The target was an endonuclease from Clostridioides difficile.

Target sequence: MYFTYIIRCKDDSLYTGYTSNIVRRMNEHKLGINSKYTRAKGFEKLEVYFVTNTKSNAMKLEYYIKKLTRNKKLSIIKTQVYL

Starting nanobody, numbered sequentially along the chain: EVQLVESGGGLVQPGGSLRLSCAASDYTFSSYQMGWYRQAPGKGREFVAAIIILDFTDYADSVKGRFTISRDNSKNTVYLQMNSLRAEDTAVYYCAARGARPGSLDYWGQGTQVTVSS

All structures and binding effects described here were computed, not measured.

The first design made two substitutions in the starting nanobody, the initial reference: Y27F in CDR1 and L105Y in CDR3. Neither original residue had a consistent contact with the target. Predicted binding was essentially unchanged. The new rings found no partners either, and the reference was kept.

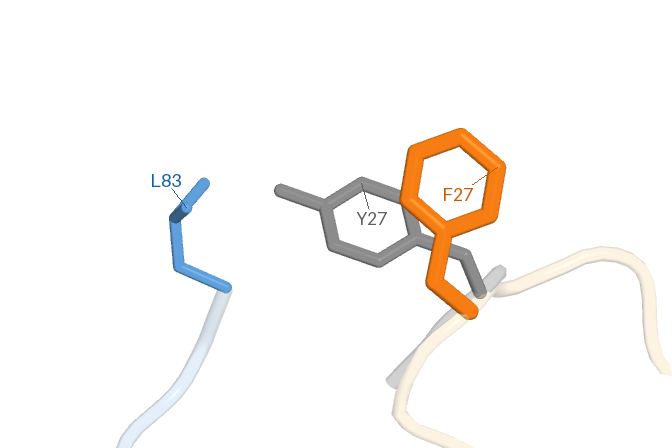
Y27F near target L83, with the old side chain in gray, the new one in orange and target residues in blue. Each close-up shows one of several predicted models, with close polar atoms joined by dashes; the text follows the consensus of the predictions, so the two can differ.

The next design combined D26E and Y27N, both at CDR1 positions that did not engage the target. It ranked level with the reference and was not adopted. The new side chains also stayed free, and contacts added elsewhere, including binder S30 with target T79 and Q80, brought no evident advantage.

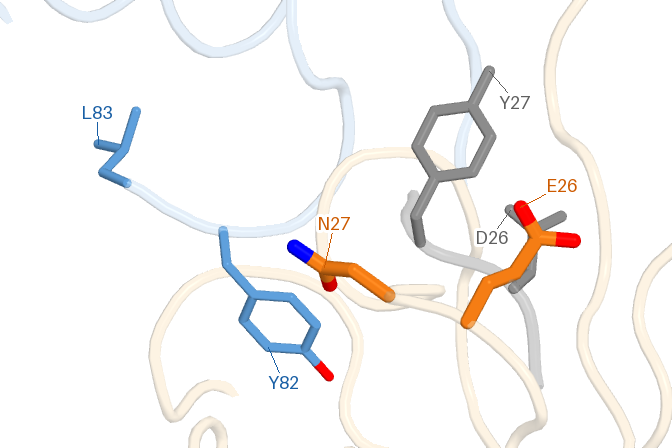
D26E and Y27N, shown with target Y82 and L83.

In CDR2, F56Y was paired with D58A. Binder F56 had rested against target K60 and L61, while D58 had hydrogen-bonded to target N57 and the backbone of N53. The pair was predicted to weaken binding, and the complex could not be modelled reliably. Alanine cannot make the aspartate's hydrogen bonds, a plausible cause, although the tyrosine's hydroxyl may also have contributed.

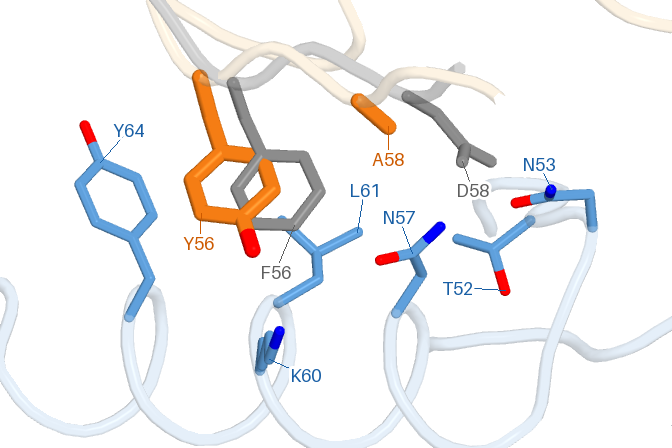
F56Y and D58A beside target N53, N57, K60 and L61.

S31N in CDR1 was then tried with A100L in CDR3. The serine had hydrogen-bonded to the target's T79 backbone and touched Q80; the alanine had paired backbone to backbone with target Y49 and touched F50 and Q80. Expected affinity was about the same, so the reference stood. N31 only grazed Q80, whereas L100 kept the alanine's contacts, consistent with a backbone bond that needs no particular side chain.

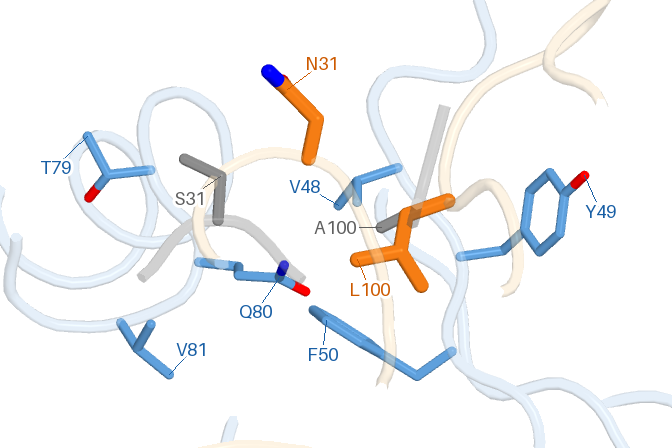
S31N and A100L with target Y49, F50, T79 and Q80.

Y27V and T28W altered two CDR1 residues that lacked stable partners on the target. The ranking did not shift appreciably, and neither was retained. Even the large tryptophan formed no lasting contact, suggesting that this stretch lay outside the interface.

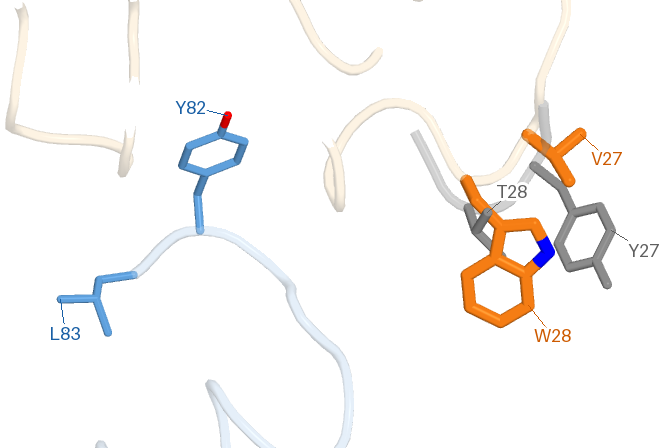
Y27V and T28W, drawn with target Y82 and L83.

D55F replaced a CDR2 aspartate that had no regular contact with the target. It was predicted to leave binding much as it was, and the reference remained. Binder F55 and F56 both reached target Y64, but binder D58, A100 and P102 lost packing against target N57, F50 and Y49, respectively. The gains and losses may have cancelled.

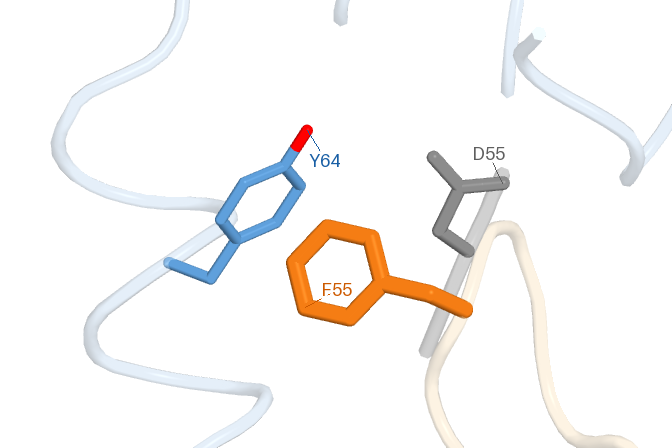
D55F next to target Y64.

I52L changed the shape of a CDR2 side chain that lay against target F50. This design ranked alongside the reference without displacing it. Leucine only brushed target F50, V51, T52 and L61, while binder A100 gained contact with target V48. A hydrophobic residue of equal size was apparently tolerated.

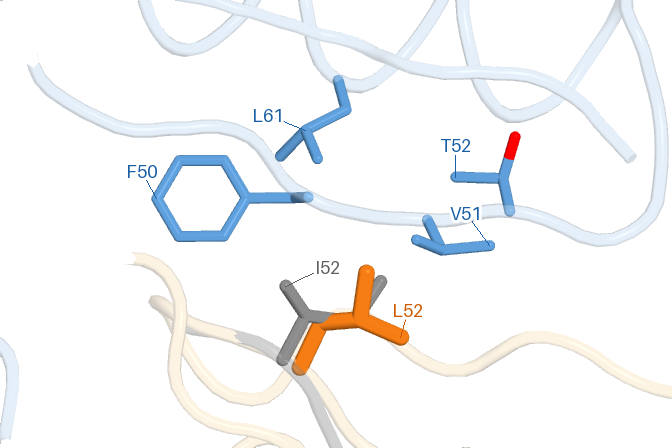
I52L among target F50, V51, T52 and L61.

Two CDR1 substitutions, D26N and Q33V, followed. D26 had not engaged the target, but Q33 had leaned on target F50. Together they were expected to reduce affinity. No trustworthy binding arrangement emerged, so the contacts offered no explanation, though shortening the interface residue at 33 seemed the likelier cause.

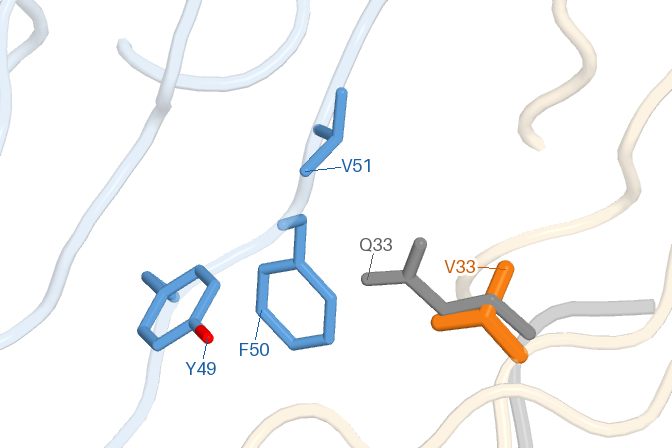
Q33V with target Y49, F50 and V51.

I53L in CDR2 came with D106E in CDR3. The isoleucine had contacted target F50, L61 and I65, and the aspartate had no fixed partner. The design was predicted to strengthen binding and became the reference. L53 kept F50 and I65, exchanging L61 for Y64 and I76, while E106 stayed free. Binder R98 gained a hydrogen bond to the target's Y49 backbone, and binder A100 reached V48. Leucine may have fitted this hydrophobic patch better, but its effect was not separated from that of D106E.

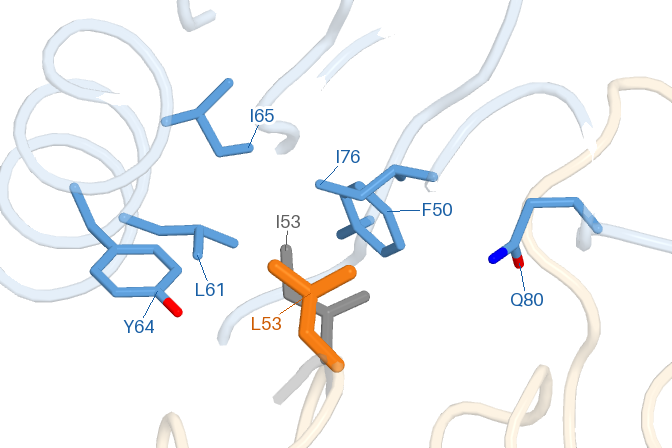
I53L amid target F50, L61, Y64, I65 and I76.

On this new reference, Q33F in CDR1 was combined with F56I in CDR2. Here the glutamine had hydrogen-bonded to the target's V51 backbone, and the phenylalanine had spanned target N57, K60 and L61. The design ranked lower. F33 made only glancing contact with V51, and I56 retained just L61. Binder Y32 picked up the V51 bond, but binder I52 lost its packing. Both the missing polar group and the reduced coverage of the helix could have mattered.

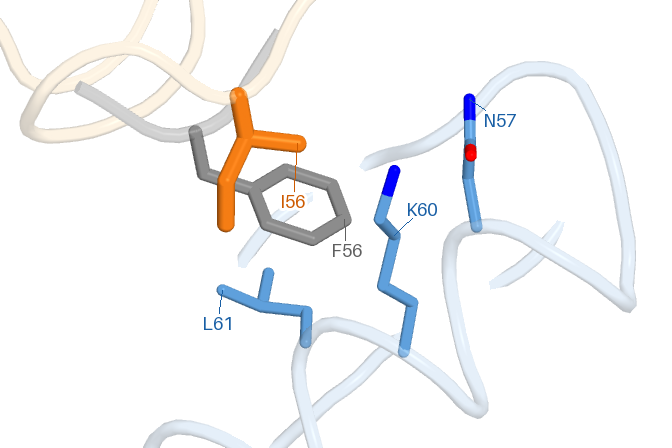
F56I against target N57, K60 and L61.

D55F was next introduced into the reference carrying I53L and D106E, where the aspartate still lacked a target partner. It was expected to enhance affinity and was carried forward. The ring settled against target Y64 and Y82, and binder L54 reached target V81. Aromatic packing probably supplied the gain. Since the same substitution had been neutral earlier, its value evidently depended on the rest of the binder.

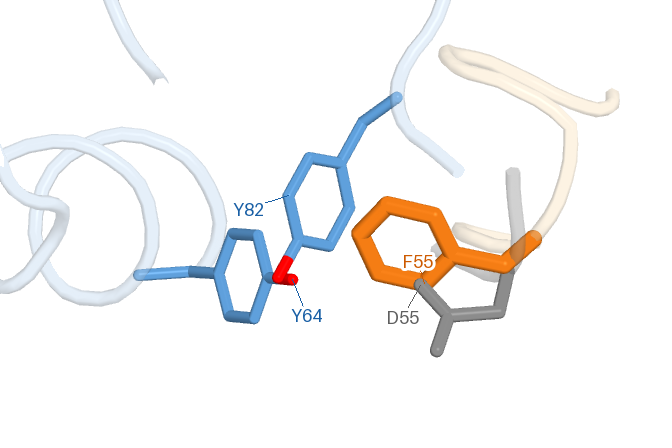
D55F with target Y64 and Y82.

I52V and F55L reduced the size of two CDR2 side chains, the first in contact with target F50 and L61, the second with target Y64 and Y82. Weaker binding was predicted. V52 kept only F50, and L55 left both tyrosines for target L83. Binder L53 and L54 also parted from target V81, and binder R98 lost its bond to the Y49 backbone. The smaller residues probably filled the interface less well.

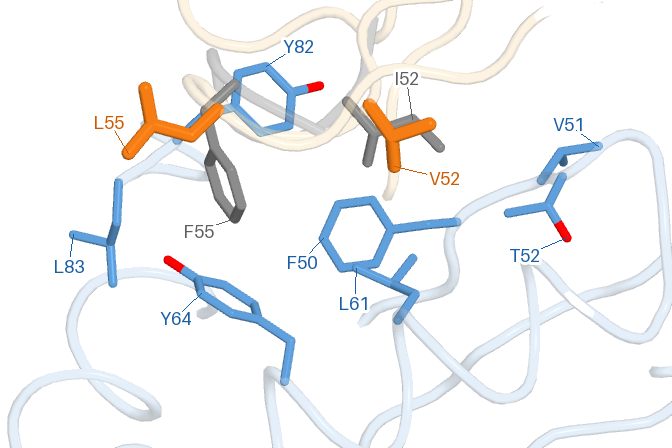
I52V and F55L with target F50, L61, Y64, Y82 and L83.

S31N in CDR1 was then paired with L54G in CDR2. The serine had hydrogen-bonded to the target's T79 backbone, and the leucine had touched target V81. This design ranked higher and became the reference. The binder shifted on the target, and N31 hydrogen-bonded to T79 and, through its backbone, to Q80. G54 made no lasting contact, and some packing elsewhere was lost. Because S31N had brought no gain alongside A100L, glycine may have let the binder settle where asparagine was useful, although neither substitution was tested alone.

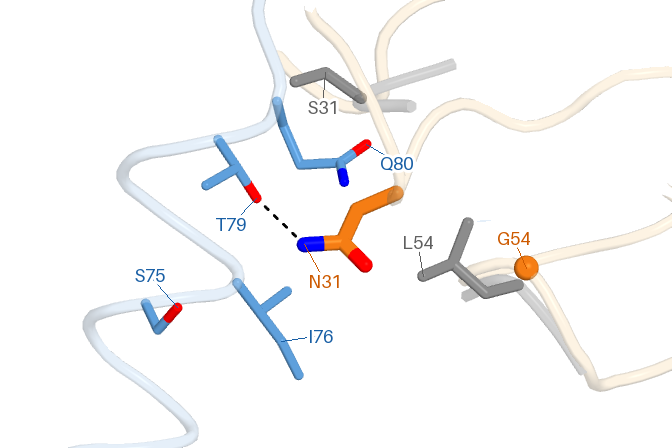
S31N and L54G, with the old binder overlaid on the new pose, near target S75, I76, T79 and Q80.

I52P and F55P placed prolines in CDR2, where the isoleucine had contacted target F50 and L61 and the phenylalanine target Y64. The substitutions were predicted to weaken binding greatly. The binder moved: P55 still met Y64, but P52 gave up the hydrophobic contacts for a backbone hydrogen bond to target Y82. Binder N31 and R98 lost bonds to target T79 and the Y49 backbone. Proline restricts backbone geometry, so the pair may have distorted the loop.

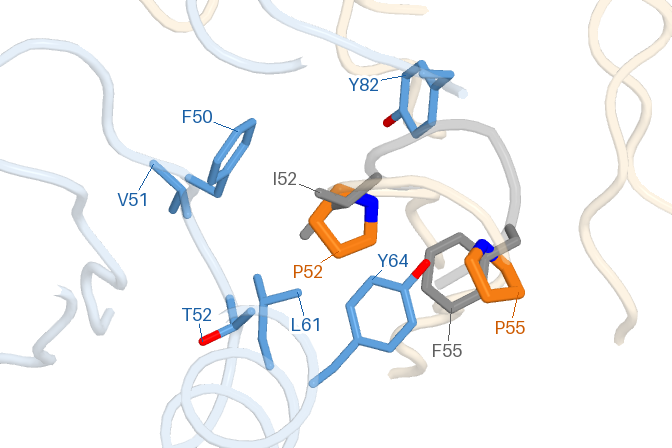
I52P and F55P with target F50, L61, Y64 and Y82.

In CDR3, G99L accompanied P102K. The glycine had only skimmed target Q80, whereas the proline had nestled against target L46 and Y49. Expected affinity fell. L99 and K102 made marginal contact with target V81 and L83, respectively. Binder R101 lost its bond to the target's I77 backbone and lay close to the similarly charged target K45. Lost proline packing, an altered loop shape and repulsion were all plausible contributors.

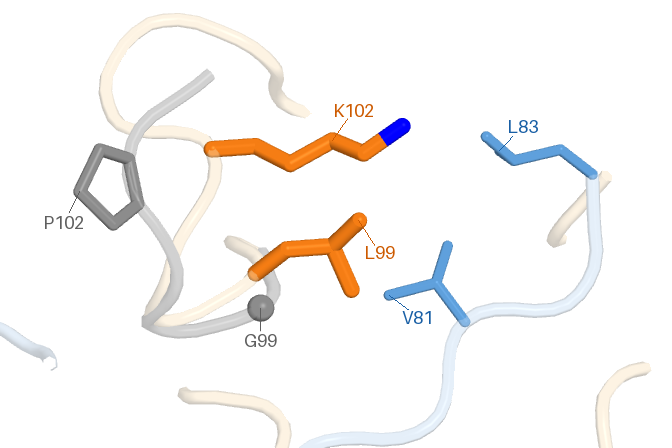
G99L and P102K, with the old binder overlaid on the new pose, near target V81 and L83.

Q33R replaced the CDR1 glutamine that touched target V51 and hydrogen-bonded to its backbone. The design ranked about equal to the reference, which was kept. Arginine preserved both interactions, although binder R98 lost its bond to the target's Y49 backbone. Read with the valine and phenylalanine designs, this suggested that position 33 suited a long hydrogen-bond donor.

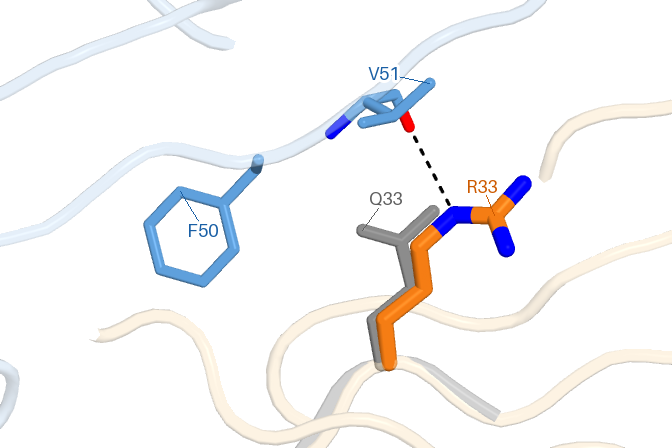
Q33R beside target F50 and V51.

The best design overall carried S31N, I53L, L54G, D55F and D106E. It ranked far higher than the starting nanobody, and its interface was predicted with confidence.

Its sequence: EVQLVESGGGLVQPGGSLRLSCAASDYTFSNYQMGWYRQAPGKGREFVAAIILGFFTDYADSVKGRFTISRDNSKNTVYLQMNSLRAEDTAVYYCAARGARPGSLEYWGQGTQVTVSS

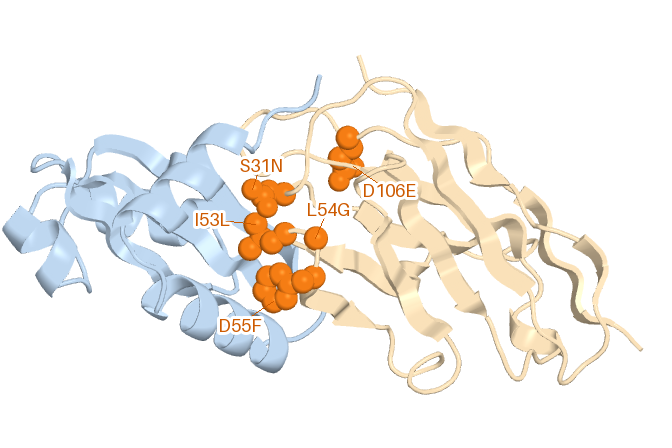
The whole final complex, with the target in pale blue, the binder in pale orange and side chains that differ from the start as orange spheres.

For this target, the predictions favored hydrophobic CDR2 side chains over target F50 and the neighboring helices. These were isoleucine at binder position 52 against F50 and L61, leucine at 53 against F50 and I76, and phenylalanines at 55 against Y64 and at 56 against N57, K60 and L61. Glycine at 54 was favored together with asparagine at 31, which bonded to target T79 and Q80.

Hydrogen bonds surrounded this core in the model. Binder Q33, or an arginine there, engaged target V51, and binder D58 held target N53 and N57. Binder R98 and the A100 backbone bonded to target Y49, while binder Y32 and R101 gripped the backbone of the target's C-terminal segment. Binder P102 covered target L46 and Y49.

The predictions disfavored designs with smaller residues or prolines at binder positions 52 and 55, hydrophobic residues at 33, or replacements of F56, D58, G99 or P102, though all of these were tested in pairs. Substitutions at binder positions 26 to 28 and 105 showed no predicted benefit.